Biochemist: The target is a cysteine-rich CPCC domain-containing protein, possibly just one domain of it: MKYTCIICGYKTLDGRYDWDICPICFWEDDVLYDGQDSDSPANGGLNISQAQANFMIFGACCLKDRGSVRAPTSQDEKDPDWQPLAEALRLLEEET

The starting binder is a nanobody: EVQLVESGGGLVQAGGSLRLSCVASGIDVRTNSMAWYRQPPGNERDWVATIVLKVSAYADSVKGRFTVSRDNAKNTLYLQMNSLEPEDTATYYCWDNNNAIWGQGTLVTVSS

Predicted complex (target, then binder):
């Protein structure tokens, strides 16, 4: 059974909250996720919402990890119940 | 069925410009995270640019030269490429992040 990565929504993890690394977005899963935004010490203090926005922009949780990720394929299963935090969407709606 | 069809590739001299198009069907480019990637000969596919909601973002190597945009009425994503360099030679792919769908690609060759 694969668990959903909270950043990219794909079922890539062998467990949750065990520092497993998502191969799609390179998130190290060190957060006990309950639907609330929080920061992740294993990912340099990056917030869940910012990592989700980052993935939606450049396909990785952090720009420095772009070279370590892989693009999803038709063999990857996205969780139909997963959605990004509202704060992630708000970050994408802000004008610069 | 989701389909992305790229066009507009070709041969162009260094310093020139080219506009790529990606016509989408089965999805709405207005709301999806849409991106351009490129695969130089003998290399892996690299991220170029993304447009999602009000954000446009670019790889450092193309910033200031390339512009991503969309025409929602035509359900089409564009990549305007200016000041082209030989290093921009690649097959360019349209990507829909929401559905994990690639287009078939369009070849851009920049000659010196």
């Amino acid at each position: 059974m694969k668990y959903t990565c909270i950043i990219c929504g794909y079922k890539t993890l062998d467990g949750r909250y065990d520092w497993d690394i998502c191969p799609i977005c390179f998130w190290e899963d060190d957060v006990l996720y309950d639907g609330q935004d929080s920061d992740s010490p294993a990912n340099g203090g990056l917030n869940i919402s910012q990592a989700q926005a980052n993935f939606m922009i450049f396909g990785a949780c952090c720009l420095k990890d772009r070279g370590s990720v892989r693009a999803p394929t038709s063999q990857d299963e996205k969780d139909p119940d997963w959605q990004p935090l509202a704060e992630a969407l708000r970050l994408l709606e802000e004008e610069t | 069925e989701v389909q992305l069809v790229e066009s507009g590739g070709g041969l162009v001299q260094a310093g020139g410009s080219l506009r790529l198009s990606c016509v989408a069907s089965g999805i709405d480019v207005r709301t999806n995270s849409m991106a351009w990637y490129r695969q130089p000969p003998g290399n892996e596919r690299d991220w170029v640019a993304t447009i999602v909601l009000k954000v446009s973002a670019y790889a450092d190597s193309v910033k200031g030269r390339f512009t991503v945009s969309r025409d929602n009425a035509k359900n089409t994503l564009y990549l305007q490429m200016n000041s082209l360099e030989p290093e921009d030679t690649a097959t360019y792919y349209c990507w829909d992040n929401n559905n994990a769908i690639w287009g078939q690609g369009t070849l851009v060759t920049v000659s010196s």

What is the site like?

Structural biologist: Target helices supply a hydrophobic run from F55 to F58, along with R66, L89, L92 and E93. Its loops add Y10, G59, A71 to S74 and K78, among others. Numbering is sequential along each chain, not an antibody scheme. The structures, and every verdict on binding, are computed rather than measured. Each step modifies the template, the best design so far. That begins as the starting nanobody, which cannot be reliably placed on the target.

Biochemist: Is the variant with T50->D and K54->R going to bind worse?

Structural biologist: Yes, it is predicted to. In CDR2, a neutral hydroxyl gives way to a negative charge, and one basic residue to another. Neither design has a dependable pose, so contacts cannot explain the loss.

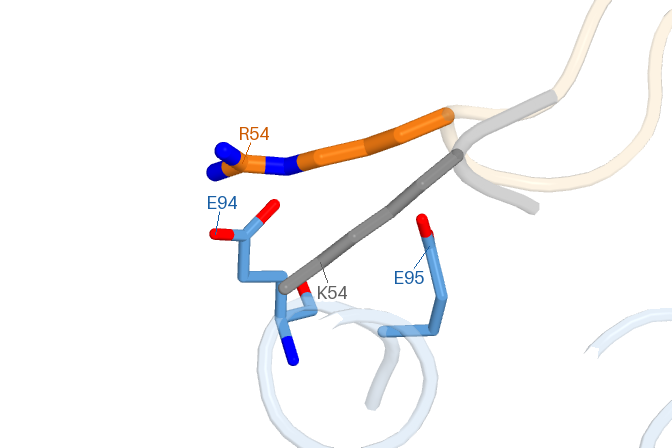
K54->R near target E94 and E95, with the old binder laid onto the new pose, the old side chain gray, the new one orange and target residues blue. Throughout, dashed lines are the polar contacts of just the one model drawn; the text goes by what most predictions agree on, which may be fewer bonds.

Biochemist: Any binding penalty from T50->L?

Structural biologist: Yes, a predicted penalty. Leucine adds hydrophobic bulk and, like aspartate, removes the hydroxyl. That group may matter, though the pose remains uncertain.

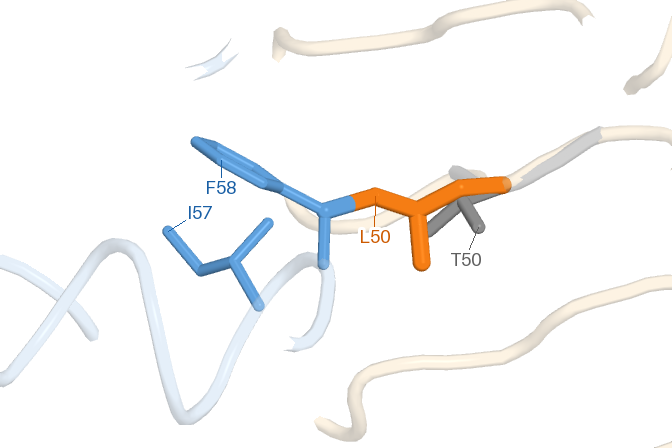
T50->L near target I57 and F58, with the old binder laid onto the new pose.

Biochemist: True or false: W95->D strengthens binding.

Structural biologist: False; computed binding gets weaker. A large aromatic in CDR3 becomes a small acid, with no trustworthy interface to show why that hurts.

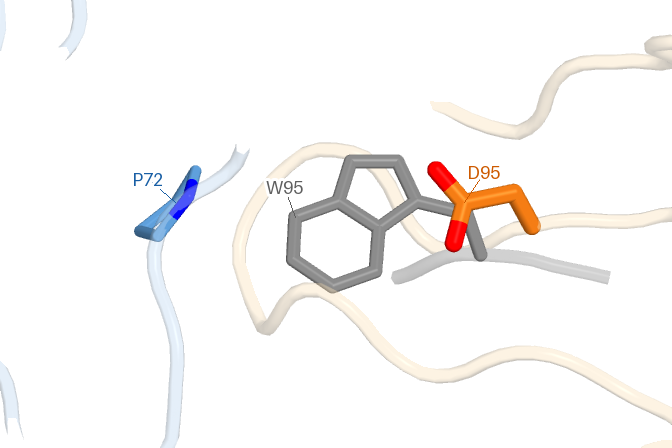
W95->D near target P72.

Biochemist: Will K54->R with N97->I bind worse?

Structural biologist: Yes, worse in the prediction. CDR2 keeps its positive charge while CDR3 trades an amide for a hydrocarbon. Placement is still unresolved, and neither replacement can be blamed alone.

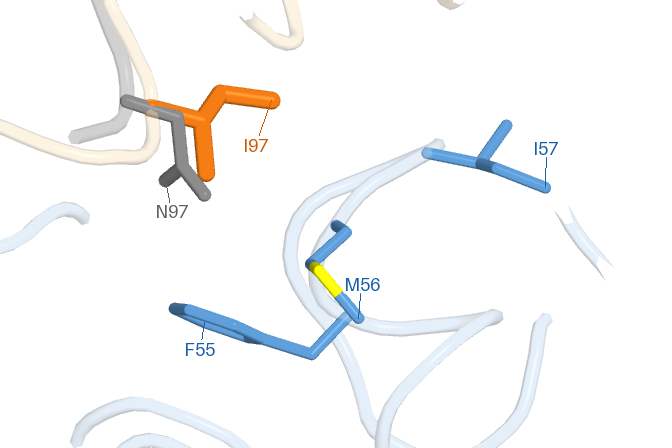
N97->I near target F55, M56 and I57.

Biochemist: Any penalty from S33->T with K54->L?

Structural biologist: Yes, modelled binding falls. CDR1 gains a methyl group and CDR2 loses a charge, again without reliable contacts to interpret. The starting sequence remains the template.

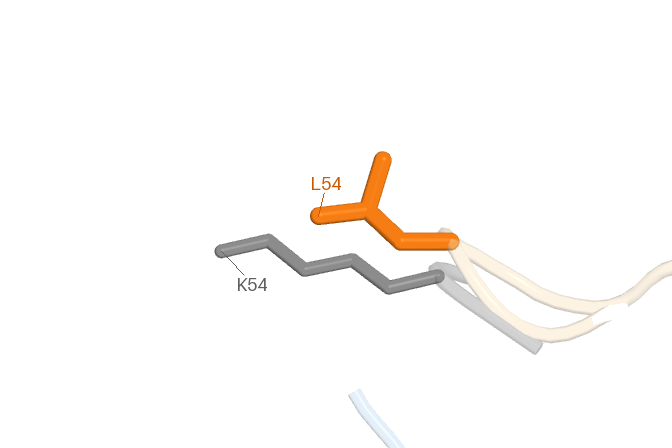
K54->L, with the old binder laid onto the new pose and no target residue close enough to draw.

Biochemist: True or false: L53->I with W95->V strengthens binding.

Structural biologist: True, predicted binding improves, and a defined pose emerges. Binder I53 rests against target L92 and E93, where its branched hydrocarbon suits a leucine and the nonpolar stem of a glutamate. Binder V95 makes no consistent target contact, so removing the bulky tryptophan could act indirectly. Both replacements enter the template.

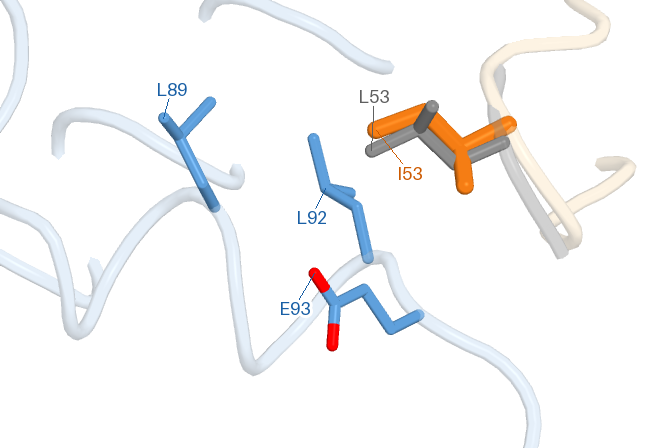
L53->I near target L89, L92 and E93.

Biochemist: Is S33->N with I53->M going to bind worse?

Structural biologist: Yes, far worse by prediction, and the pose becomes uncertain. Binder S33 hydrogen-bonds to the backbone of target M56, and the longer asparagine may not fit that spacing. Flexible methionine may also sit less snugly than isoleucine against target L92 and E93. Either could be responsible.

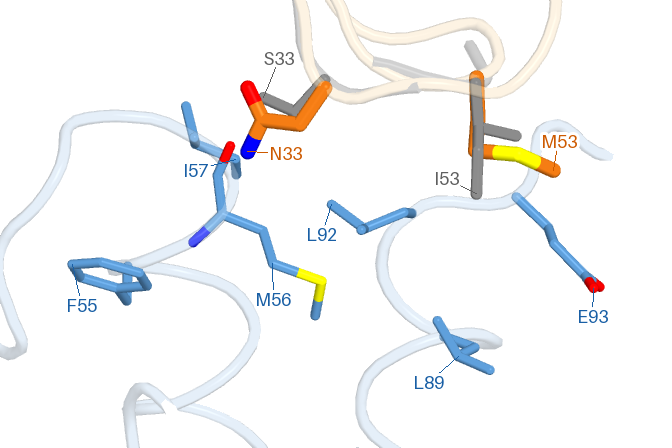
I53->M and S33->N near target M56, L92 and E93, with the variant laid onto the earlier pose.

Biochemist: Any penalty from K54->Y with A59->P?

Structural biologist: Yes, a large computed penalty, with no reliable placement left. In the template, K54 lies against target E93 and shares a backbone-to-backbone hydrogen bond with target L92, while A59 only grazes target R66. Tyrosine removes a positive charge beside an acid, and proline constrains the backbone.

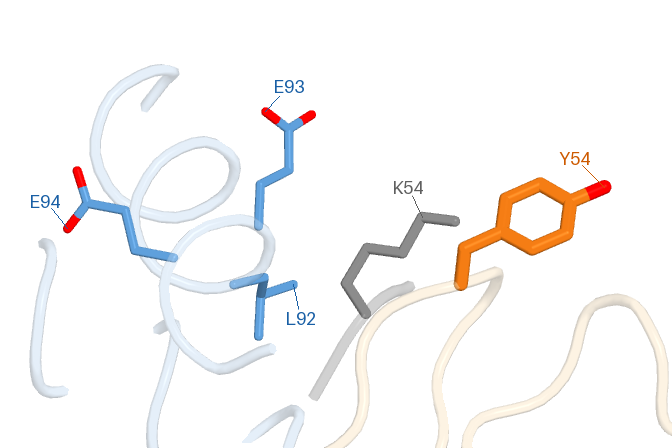
K54->Y near target L92, E93 and E94.

Biochemist: True or false: K54->T strengthens binding.

Structural biologist: False; it is expected to be much weaker, and the pose is no longer clear. Threonine could in principle keep the backbone bond to target L92, so I suspect lysine's reach and charge beside target E93 are what is missing.

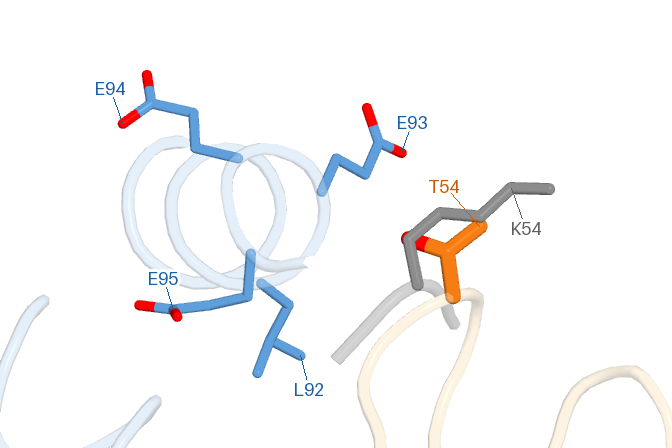
K54->T near target L92 through E95.

Biochemist: Will V52->I with I53->T bind worse?

Structural biologist: Yes, much worse in the model, with no settled pose. Both template residues lean on target L92. Extra bulk at 52 might crowd that leucine, or a hydroxyl at 53 might suit it poorly.

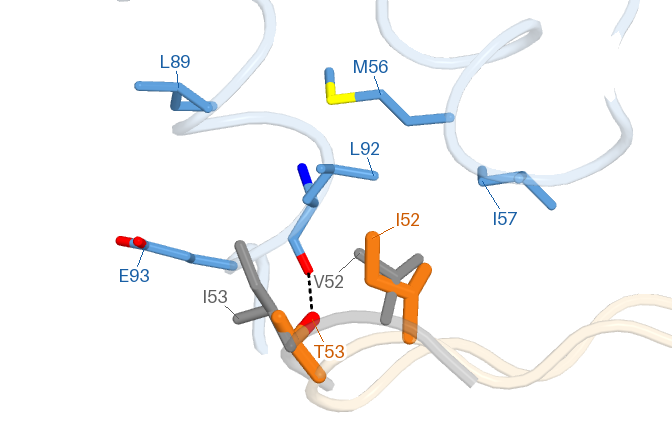
V52->I and I53->T near target M56, I57, L92 and E93.

Biochemist: Any penalty from K54->Y alone?

Structural biologist: Yes, a heavy predicted one, so tyrosine does damage without the proline. The contacts with target L92 and E93 can no longer be assigned. Both a small and a large neutral residue now lose to lysine, consistent with this acidic stretch preferring a flexible, positive partner.

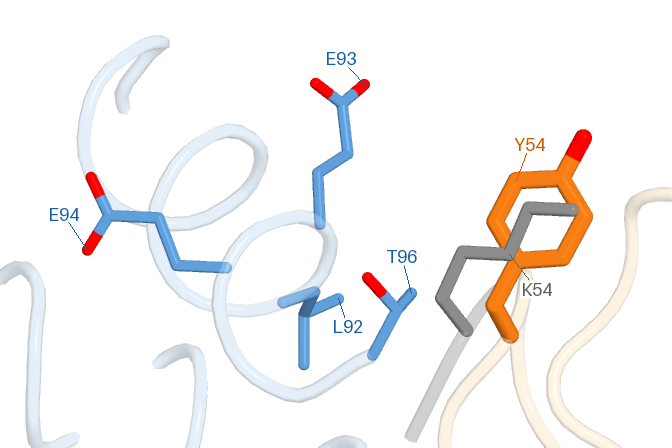
K54->Y near target L92, E93, E94 and T96.

Biochemist: True or false: V52->F with K54->R strengthens binding.

Structural biologist: False; modelled binding drops sharply and placement becomes doubtful. Phenylalanine may be too large for valine's spot against target L92. Arginine keeps the charge beside target E93 but changes its shape. It appears only in paired replacements, so its own effect is unknown.

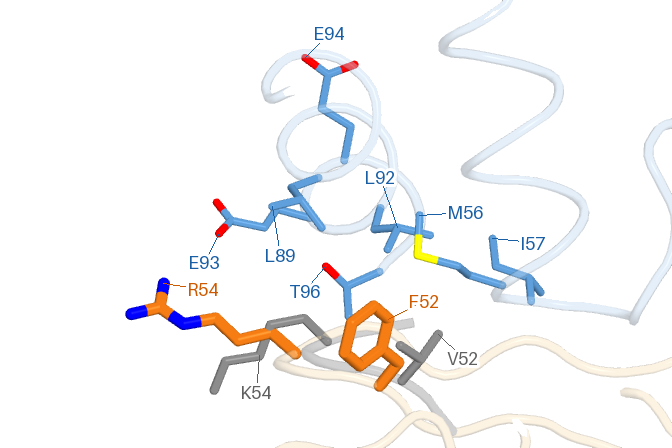
V52->F and K54->R near target M56, I57, L92 and E93.

Biochemist: Is the N97->R variant going to bind worse?

Structural biologist: No, it is predicted to bind far better. Binder N97 only brushes target Y10 and M56. Arginine packs against target F55 and G59, hydrogen-bonds to the backbone of target M56, and bonds to target Y10 through its own backbone. Its long stem and hydrogen-donating tip plausibly span a gap that asparagine cannot.

Elsewhere, binder S33 gains packing against target M56, binder Y37 meets target A71, and the backbone of binder N98 bonds to target Y10, suggesting that the whole interface seats better. R97 joins the template.

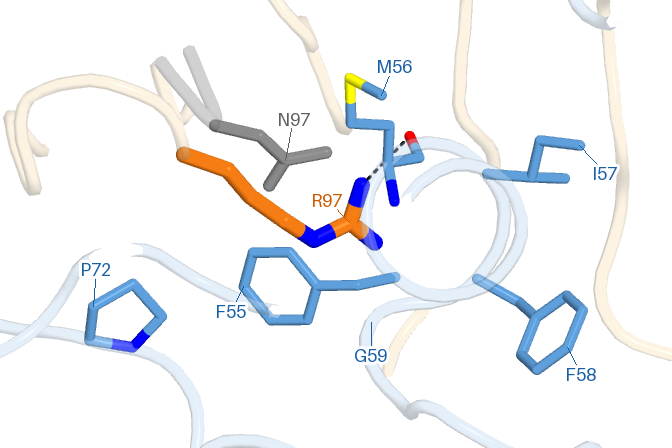
N97->R near target F55 through G59 and P72.

Biochemist: Any penalty from S33->P with I53->V?

Structural biologist: Yes, a computed penalty. Proline still touches target M56 but loses serine's hydrogen bond. Valine keeps contact with target L92 and E93, yet the template's salt bridge from K54 to target E93 disappears. Binder R97 gains bonds to the backbones of target F55 and I57, apparently too little to compensate.

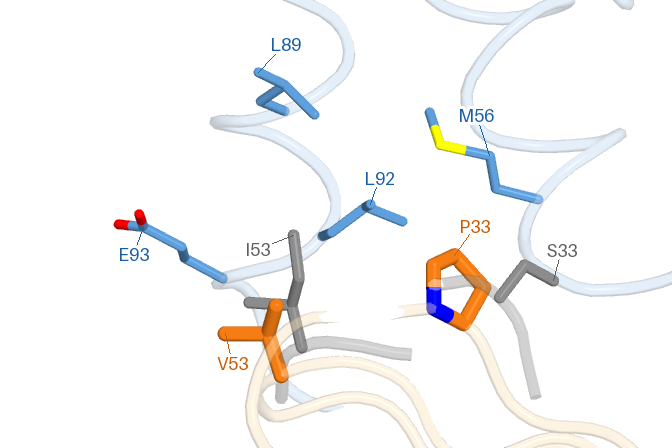
I53->V and S33->P near target M56, L89, L92 and E93.

Biochemist: True or false: I53->F with R97->S strengthens binding.

Structural biologist: False; predicted binding is far weaker, without a credible pose. Serine is probably too short to reproduce arginine's contacts with target F55, M56 and G59, and phenylalanine may crowd target L92 and E93.

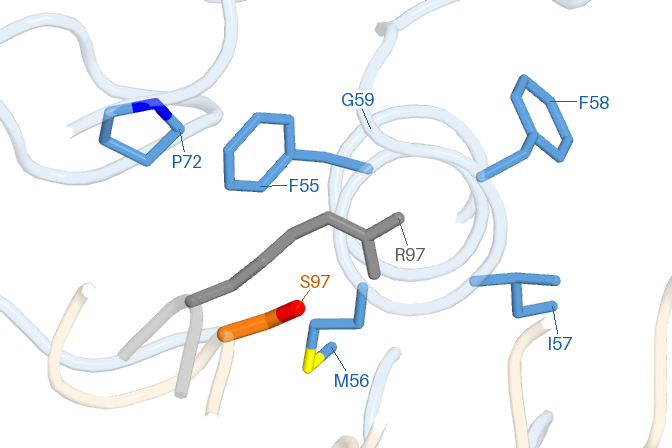
R97->S near target F55 through G59 and P72.

Biochemist: Will I53->L with R97->N bind worse?

Structural biologist: Yes, far worse, as computed. Leucine still meets target L92 and E93, but asparagine merely skims target M56 and I57. The binder loses S33 and Y37 packing and the K54 salt bridge, although its W47 picks up contacts with target I57 and L63. This fits arginine's earlier benefit, though leucine may contribute. The variant differs from the start only by V95 and still has a pose, suggesting that W95->V helps establish one.

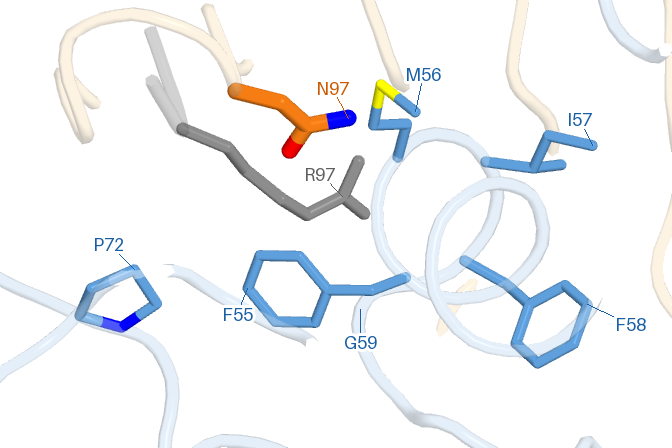
R97->N near target F55 through G59 and P72.

Biochemist: Any penalty from V52->I with A100->S?

Structural biologist: Yes, a large one in the prediction. In CDR3, serine preserves alanine's contacts with target Y10, P72 and T73, and adds a hydrogen bond to the T73 backbone. Isoleucine keeps valine's contacts with target M56 and L92 but loses I57. Such small changes do not readily explain the drop; crowding or the cost of burying a hydroxyl might.

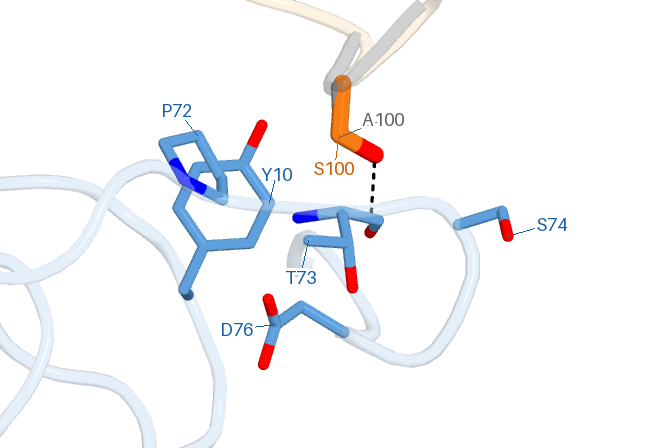
A100->S near target Y10, P72 and T73.

Biochemist: True or false: A57->G with A59->P strengthens binding.

Structural biologist: True, modelled binding improves, and both enter the template. Before and after, binder position 57 hardly reaches target I57, and position 59 just grazes target R66, so contacts do not explain it. Glycine's freedom and proline's rigidity may favor a useful CDR2 shape, but neither earns separate credit.

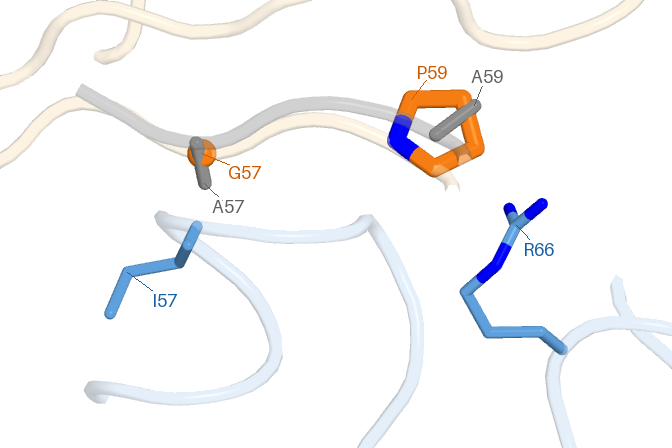
A57->G and A59->P near target I57 and R66.

Biochemist: Which design comes out best overall?

Structural biologist: The one carrying L53->I, A57->G, A59->P, W95->V and N97->R. It has a confidently modelled interface and is predicted to bind far better than the start: EVQLVESGGGLVQAGGSLRLSCVASGIDVRTNSMAWYRQPPGNERDWVATIVIKVSGYPDSVKGRFTVSRDNAKNTLYLQMNSLEPEDTATYYCVDRNNAIWGQGTLVTVSS

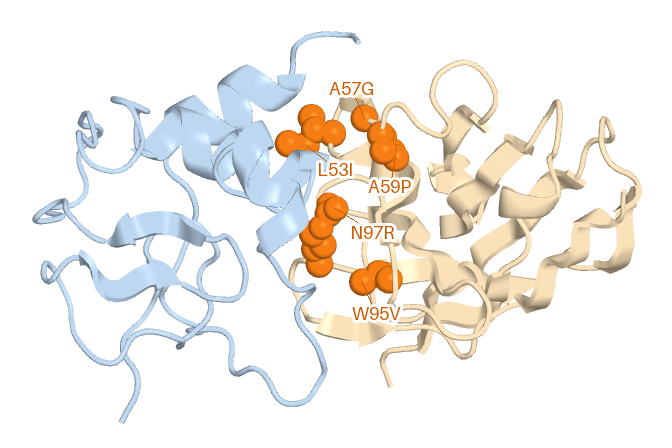
The whole final complex, with the target pale blue, the binder pale orange and side chains that differ from the start as orange spheres.

Biochemist: So what does this target want from a binder?

Structural biologist: The predictions favor arginine at binder position 97, long enough to reach target F55, M56 and G59, with the backbones of binder R97, N98 and A100 bonding to target Y10. They favor compact aliphatic residues, V52, I53 and V55, around target L92, and lysine at 54 to pair with target E93. The binder's small polar S33 and T50 bond to the target backbone at M56 and I57. Framework aromatics complete the surface: W47 against target F58 and R66, and Y37 and W102 against target A71. Valine at 95 and the pair of glycine 57 and proline 59 seem to help indirectly.

They disfavor tyrosine or threonine at binder position 54, asparagine at 97 and, in the starting sequence, leucine at 50 or aspartate at 95. Paired replacements also caution, less conclusively, against disturbing binder S33, enlarging V52 or exchanging I53, and against assuming that an extra hydrogen bond means better predicted binding.